# Varying a minibinder against a YkgJ family protein

The target was a YkgJ family cysteine cluster protein from Bacillota, and the binder was a helical miniprotein of 64 residues.

Target sequence: MDYKKIYKLAYDYMDNSIIDGDCGELCNYHCCRDFDSDGEKLGIYLMPYEYESMLRNSRFLEGVKVEKHSSKDYFISKKIKFLHYIFCGVESKCLREYRPIQCRTYPFEPHLEDDTLSLVVEKDQVHDCPLLSDTSKWREEFVRGIYMGWKELITIPKVYEFVVYESRRRVLERNISLILSDFSNDFIKRL

Starting binder: MAKGSRKELKVRAFAEKFADYEEAREAVRLARNPSLKEVREYLLEAFEENGRDLEALREFLESL

Co-folded model of the target and the binder:
Amino acid sequence: MDYKKIYKLAYDYMDNSIIDGDCGELCNYHCCRDFDSDGEKLGIYLMPYEYESMLRNSRFLEGVKVEKHSSKDYFISKKIKFLHYIFCGVESKCLREYRPIQCRTYPFEPHLEDDTLSLVVEKDQVHDCPLLSDTSKWREEFVRGIYMGWKELITIPKVYEFVVYESRRRVLERNISLILSDFSNDFIKRL
Amino acid sequence: MAKGSRKELKVRAFAEKFADYEEAREAVRLARNPSLKEVREYLLEAFEENGRDLEALREFLESL
């Protein structure tokens, strides 16, 4: 399986902006610079093989500490050995070419039930993102691109497992505020 | 969950394993903004009320 080819395709699908313009300007890039109650910076997980395929040796990781997290201490499926955990090190606008999947997909999470892919927004949010209160501004091209990107990514068995594991948690804890379904036909245009 | 602090993500892993999913969700929410004191108080009460493993909880809270 050629992971770099799959990730390049997914990155291309997920290269649209959620709105006309730069959403970071609405909140002064809050989601990229947030800290928890103890002053610890918020990090993100890279998807399985994403580090090796797209980010290793890139300028995006210059000055960025990369950690490996496993099910020993973190909420990760035992079927996944580990995930890379990173912090964005840039003080200004991110290097767009290297934005990880988790930054590209926000606010949508991929959701798998009965082998059917959808997009969801969780009820509990880390940030007070202005775009979550007004969905009328979301571009159809962005939403469709996110769906198509994840459709490619879940062809990787460990990515599929990650999504299923997160989807089960999300259902069991009743943490879904919005569901967008199947974009393969006319349904994509109804968003 | 693909984004969060190390402490928040550890709280989720612990609570999912030793509590239930709704308790884990609340514990994570408390860890994001309020101090760890609120997380500690919430989990201690939930564990006592539901007869869960208090020794495991104490060890976890001390490891944070």

All structures and outcomes here were computed, and none has been tested experimentally.

In the starting model, the binder's N-terminal loop ran along the target strand containing G43 and Y45. Its first helix lay against the target's aromatic residues Y74, F75, Y85 and F87, while its second helix reached target D124, V126 and the stretch from R169 to N175. Each variant was compared with the baseline, meaning the best design up to that point.

## R32L

Binder R32, in the second helix, rested against target V126. Changing it to leucine was predicted to be harmful, and the variant had no reliable placement on the target. Although leucine looks like a natural partner for valine, this site may depend on arginine's reach or charged tip.

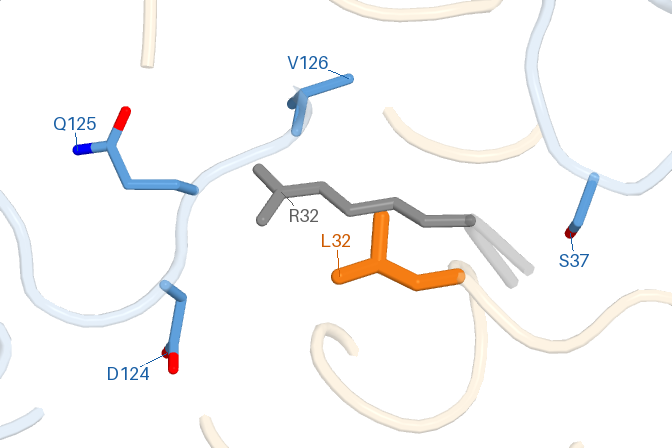
R32L is shown near target D124, Q125 and V126, with the old side chain in gray, the new one in orange and target residues in blue. Only one of the repeated predictions is pictured each time, with dashes for its possible hydrogen bonds; some don't hold up in repeat predictions, and the text doesn't count them.

## A2Q, R12K and E16K

Binder A2 made a backbone hydrogen bond with target Y45 and touched Q102. In the first helix, R12 and E16 both leaned on target F75, and R12 also lay against R169 and formed a salt bridge with E173. The calculation disfavored the combination, leaving its binding mode uncertain. Extra positive charge near target R169 may have contributed, but no single change could be blamed.

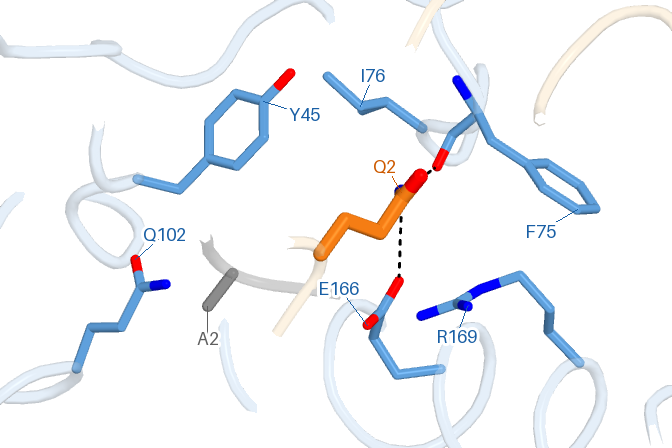
A2Q is shown with target residues including Y45, Q102 and E166.

## R6E

Binder R6, at the start of the first helix, lay against target Y85 and F87 and formed salt bridges with E40 and E67. Predicted binding was far weaker with glutamate, and no dependable complex emerged. Reversing the charge probably turned attraction to those acidic residues into repulsion.

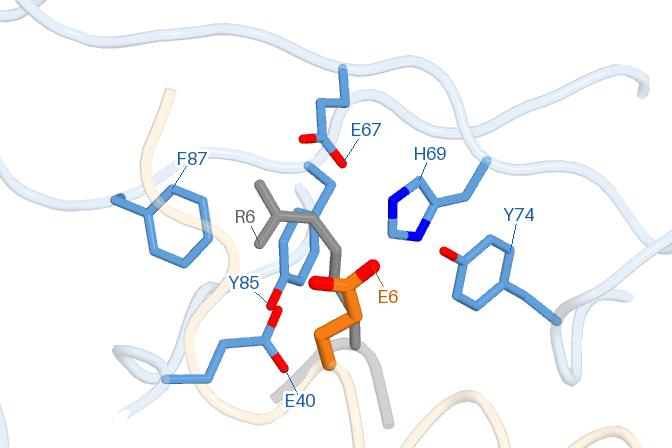
R6E is shown laid onto the earlier design's pose, near target E40, E67, Y85 and F87.

## S5I

Binder S5, at the end of the N-terminal loop, hydrogen-bonded to target D36. Isoleucine was predicted to be strongly deleterious, and the binder could not be placed with confidence. A branched hydrocarbon cannot replace serine's hydroxyl and likely sat poorly beside the carboxylate.

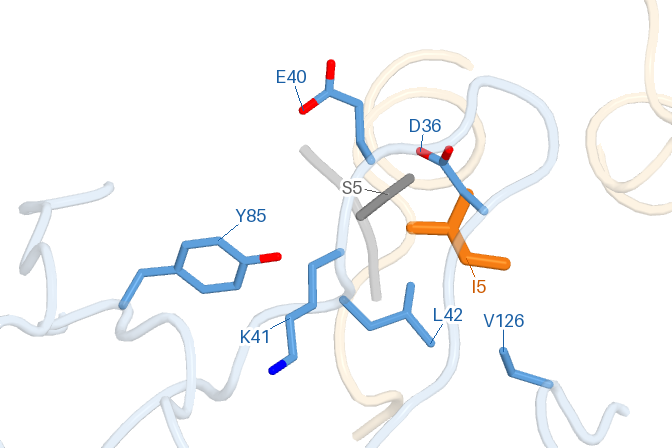
S5I is shown with target residues including D36, E40 and L42.

## S5I, K10T and R25H

This variant combined S5I with changes in the first and second helices. Binder K10 lay against target Y74, while R25 formed a salt bridge with target D124 and hydrogen-bonded to the backbone of E173 and R174. The set was expected to hurt badly and gave no trustworthy pose. Since S5I had done the same alone, the result said little about its companions.

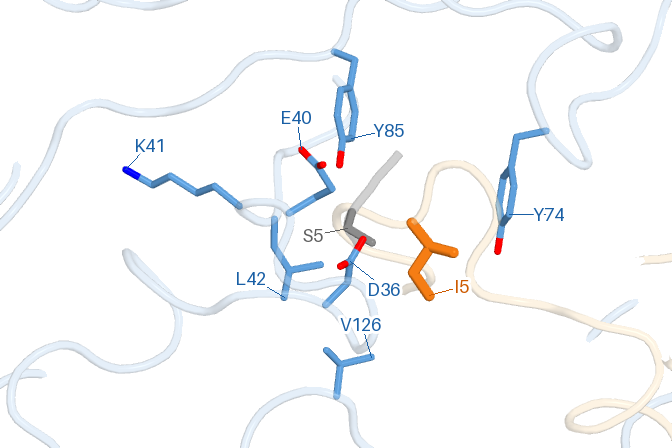
S5I is shown in the triple variant, with target residues including D36, L42 and Y74.

## L9Q

Binder L9, in the first helix, nestled among target Y45, Y74 and Y85. Glutamine was predicted to be beneficial, and this variant became the baseline.

Q9 kept touching Y45 and Y74 but left Y85. The binder's N-terminus also rearranged: A2 lost its hold on target Y45 and Q102, M1 traded target E166 for Q102 and E109, and K3 gained a hydrogen bond to the backbone of target C32. Tyrosines have polar edges that may suit an amide, although Q9's own contacts did not clearly explain the gain.

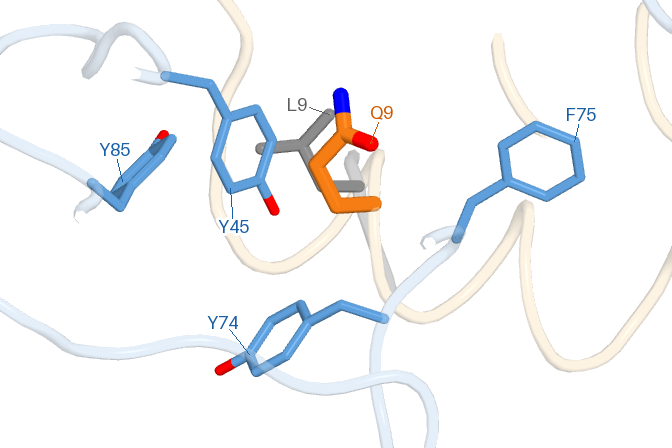
L9Q is shown among target Y45, Y74, F75 and Y85.

## N33Y

Binder N33, at the end of the second helix, only grazed target S37. With tyrosine there, predicted binding was weaker. Y33 hydrogen-bonded through its backbone to S37 and also bonded to the backbone of target Q125, but binder K3 lost its contacts with target C31, C32 and L42. The new bonds apparently did not compensate for a loosened N-terminal loop.

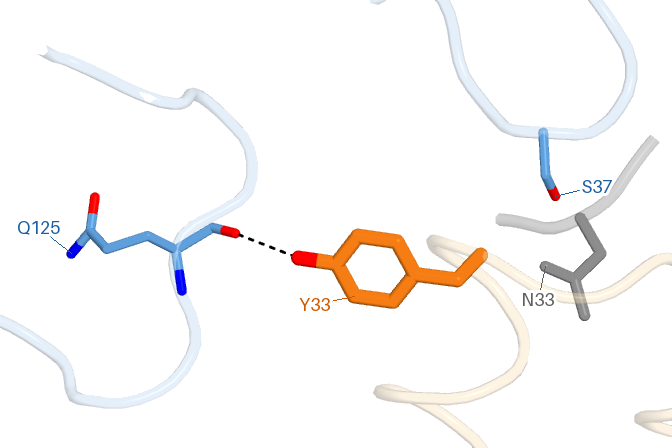
N33Y is shown beside target S37 and Q125.

## A2I

In the baseline, binder A2 made only glancing contact with target Y106 and E109. The calculation disfavored isoleucine. I2 settled against target E166, while binder K3 lost its contact with target G43 and its bond to the C32 backbone. The extra bulk may have nudged the loop out of position.

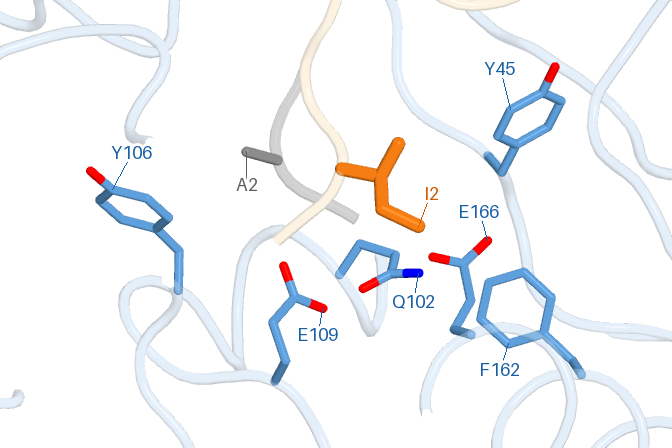
A2I is shown with target residues including Y106, E109 and E166.

## N33F, L36T and E45K

Binder N33 brushed target S37, while L36 and E45, in the binder's third helix, had no consistent partners on the target. Together, these changes were predicted to be harmful. F33 touched target V126 and made a backbone bond to S37, T36 hydrogen-bonded to target D38, and K45 remained unengaged. Binder M1, Y21 and R25 lost packing against target Q102, E173 and D124, respectively. As with N33Y, local gains came with losses elsewhere, though the cause was not isolated.

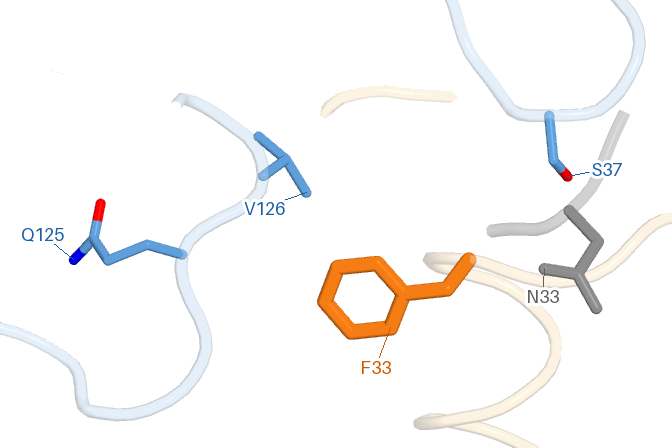
N33F is shown near target S37, Q125 and V126, with the old binder laid onto the new pose.

## G4R, Q9P and A13G

The backbone of binder G4 hydrogen-bonded to target G43 and Y85. Binder Q9 touched target Y45 and Y74, and A13 sat against Y74 and F75. This trio was predicted to be highly deleterious, with no credible docked arrangement. Proline and glycine both tend to destabilize helices, so damage to the first helix was plausible, but the share due to G4R remained unknown.

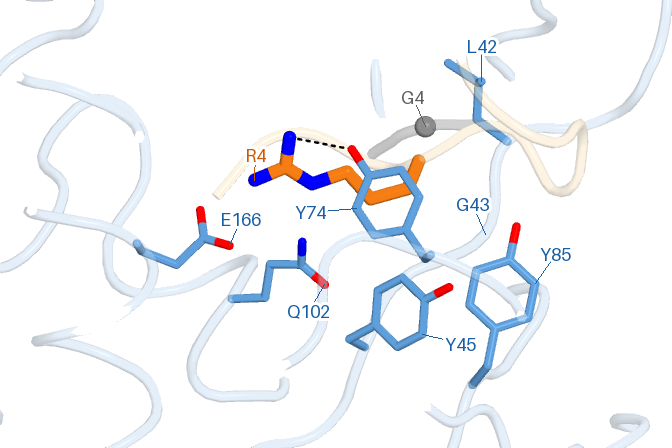
G4R is shown with target residues including G43, Y45 and Y85.

## A2I, R32K and L36T

Binder A2 lay at the fringe of target Y106 and E109, R32 touched target V126, and L36 had no regular partner. Predicted binding was much weaker after these changes. I2 made only faint contacts, K32 moved against target D124, and T36 hydrogen-bonded to target D38. Despite some new bonds elsewhere, binder K3 again lost target G43 and its bond to C32, echoing A2I alone. That may have explained part of the decline.

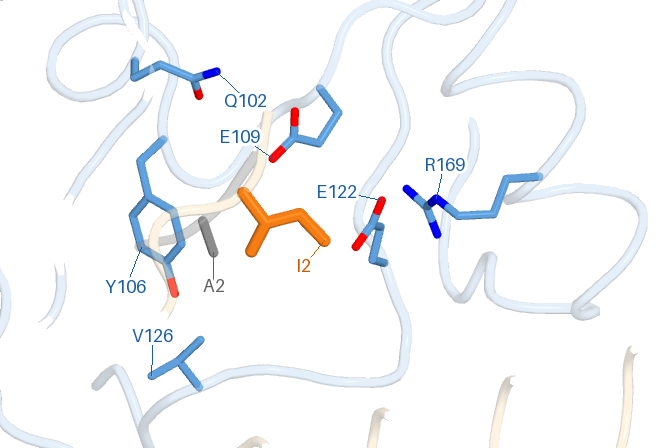
A2I is shown in the triple variant, with target residues including Q102, Y106 and E109.

## R12W

Binder R12 lay against target F75 and R169 and paired with E173. Tryptophan was expected to hurt severely, and the model found no convincing pose. Removing the charge near R169 might have seemed attractive, but the change also sacrificed the salt bridge and put a rigid ring where a flexible chain had probably fitted better.

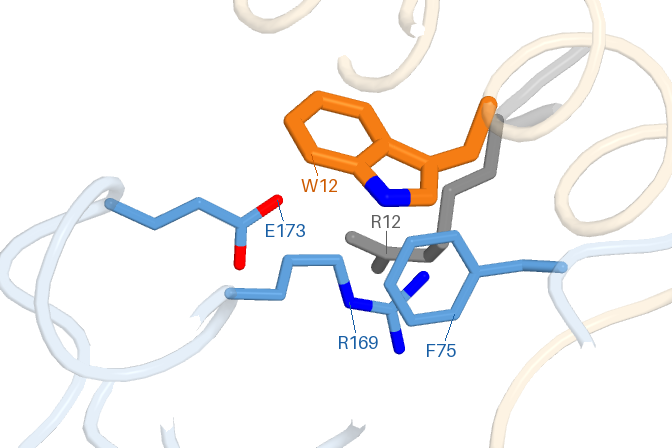
R12W is shown with target F75, R169 and E173.

## G4V

Binder G4 held target G43 and Y85 through backbone hydrogen bonds alone. Valine was predicted to be helpful, so it joined Q9 in the baseline.

V4 preserved those bonds and added packing against target Y45. Binder Q9 now hydrogen-bonded to Y45 and to the backbone of target F75, and R6 picked up contact with Y85, although M1 and Y21 lost some contacts. Valine favors an extended backbone, so it may have steadied the pairing with the target strand while covering the neighboring ring.

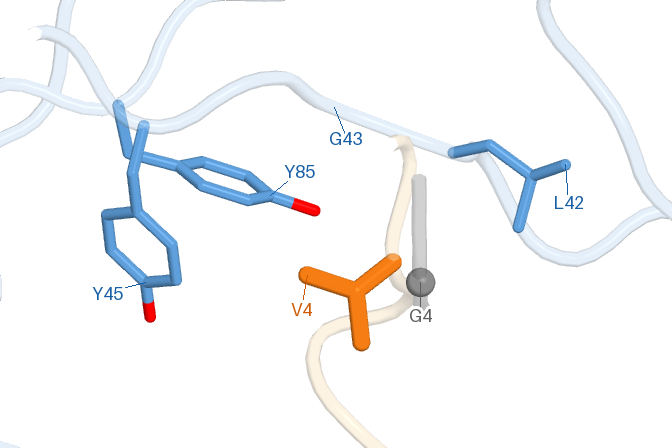
G4V is shown beside target L42, G43, Y45 and Y85.

## R32K

In this baseline, binder R32 only skimmed target D124, Q125 and V126. Lysine kept the charge, yet the calculation strongly disfavored it. K32 rested on V126 and binder K7 gained a salt bridge with target D36, while R25 lost contact with target N175. These shifts did not explain so large a drop. Taken with R32L, the result suggested a preference for arginine's guanidinium group.

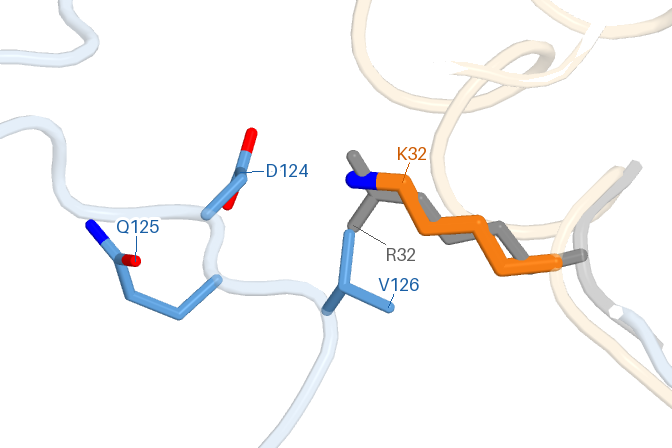
R32K is shown near target D124, Q125 and V126.

## L36T

Binder L36 had no lasting contact with the target. Threonine, now tried alone, was predicted to be deleterious. T36 did not engage the target either, so the contacts offered no explanation.

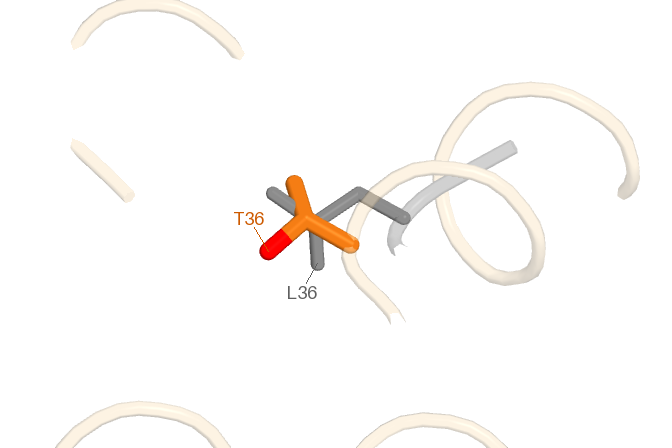
L36T is shown with no target residue close enough to be drawn.

## K10L

Binder K10 lay against the ring of target Y74. Predicted binding fell sharply with leucine, and the binder's position became uncertain. Lysine can lay its long chain along an aromatic face and bring its charge near the ring, which a shorter, branched side chain probably could not reproduce.

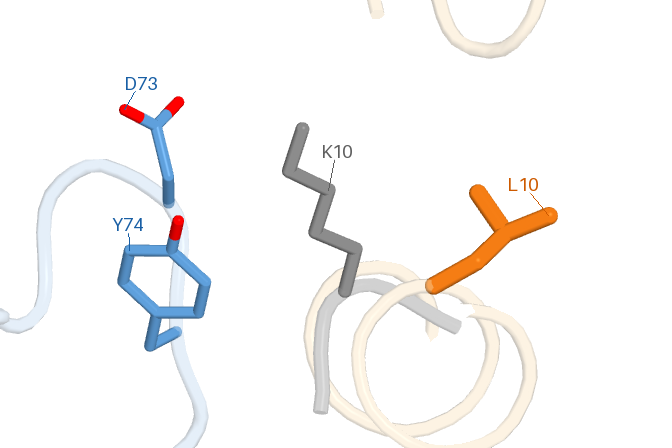
K10L is shown laid onto the earlier design's pose, near target D73 and Y74.

## Y21E, P34E and L36T

Binder Y21, in the second helix, packed against target L172 and E173. P34, in the loop after that helix, lightly touched target S37 and D38, and L36 was unengaged. The calculation favored this combination, and it was carried forward.

The new glutamates hardly touched the target, but T36 hydrogen-bonded to target D38 through both backbone and side chain. Binder K7 gained a salt bridge with target D36, Q9 added backbone pairing with F75, and R25 bonded to the L172 backbone. The salt bridges from binder E22 to target R174 and from R25 to D124 disappeared. The binder seemed to have reseated itself, and no single change earned the credit, especially as L36T alone had been disfavored.

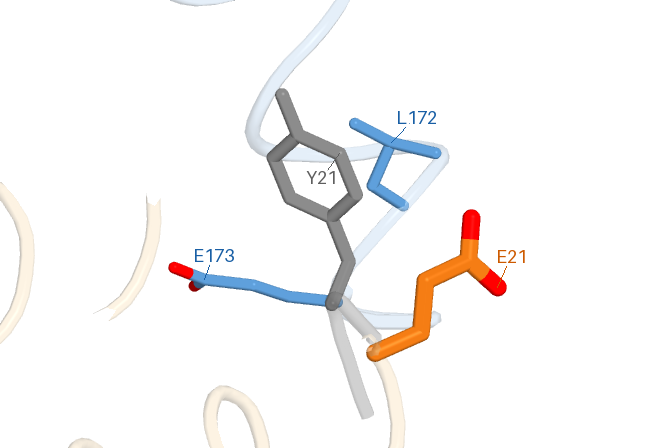
Y21E is shown beside target L172 and E173.

## The resulting design

The best design carried G4V, L9Q, Y21E, P34E and L36T. Its predicted binding was far stronger than that of the starting design, and its interface was modelled with confidence.

Final binder: MAKVSRKEQKVRAFAEKFADEEEAREAVRLARNESTKEVREYLLEAFEENGRDLEALREFLESL

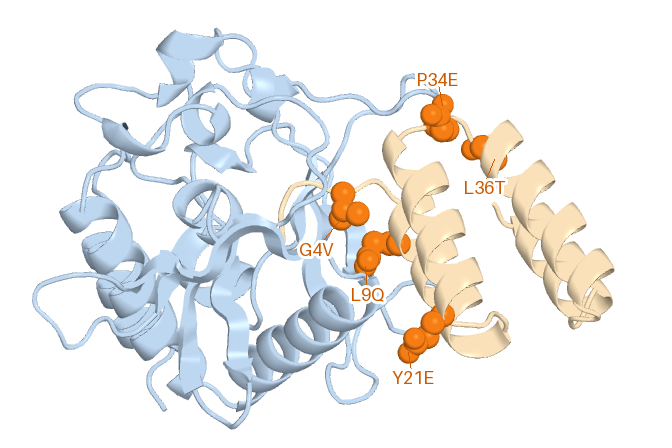
The whole final complex is shown with the target in pale blue, the binder in pale orange and side chains that differ from the start as orange spheres.

## What the predictions favored

The N-terminal loop and first helix carried most of the modelled interface. In the loop, the predictions favored alanine over isoleucine at binder position 2, serine over isoleucine at 5, and valine at 4, pairing with target G43 and covering Y45. Binder K3, never changed itself, reached the backbone of target C31 and C32, and several disfavored variants loosened that hold.

Along the first helix, the target's aromatic surface suited long polar side chains: arginine at binder position 6 for target E67, Y85 and F87, glutamine at 9 for Y45 and F75, lysine at 10 for Y74, and arginine at 12 for F75 and E173. Farther along, the calculation preferred arginine at 32, which ended up forming salt bridges with target D124 and E173. Binder K7 and T36 engaged the acidic target loop containing D36 and D38, though T36 was favored only alongside E21 and E34.

The predictions argued against reversing the charge at binder position 6, making positions 5, 10, 12 or 32 hydrophobic, putting an aromatic ring at 33, and treating lysine as a stand-in for R32. New contacts tended to be favored when the existing hold of the loop and first helix survived.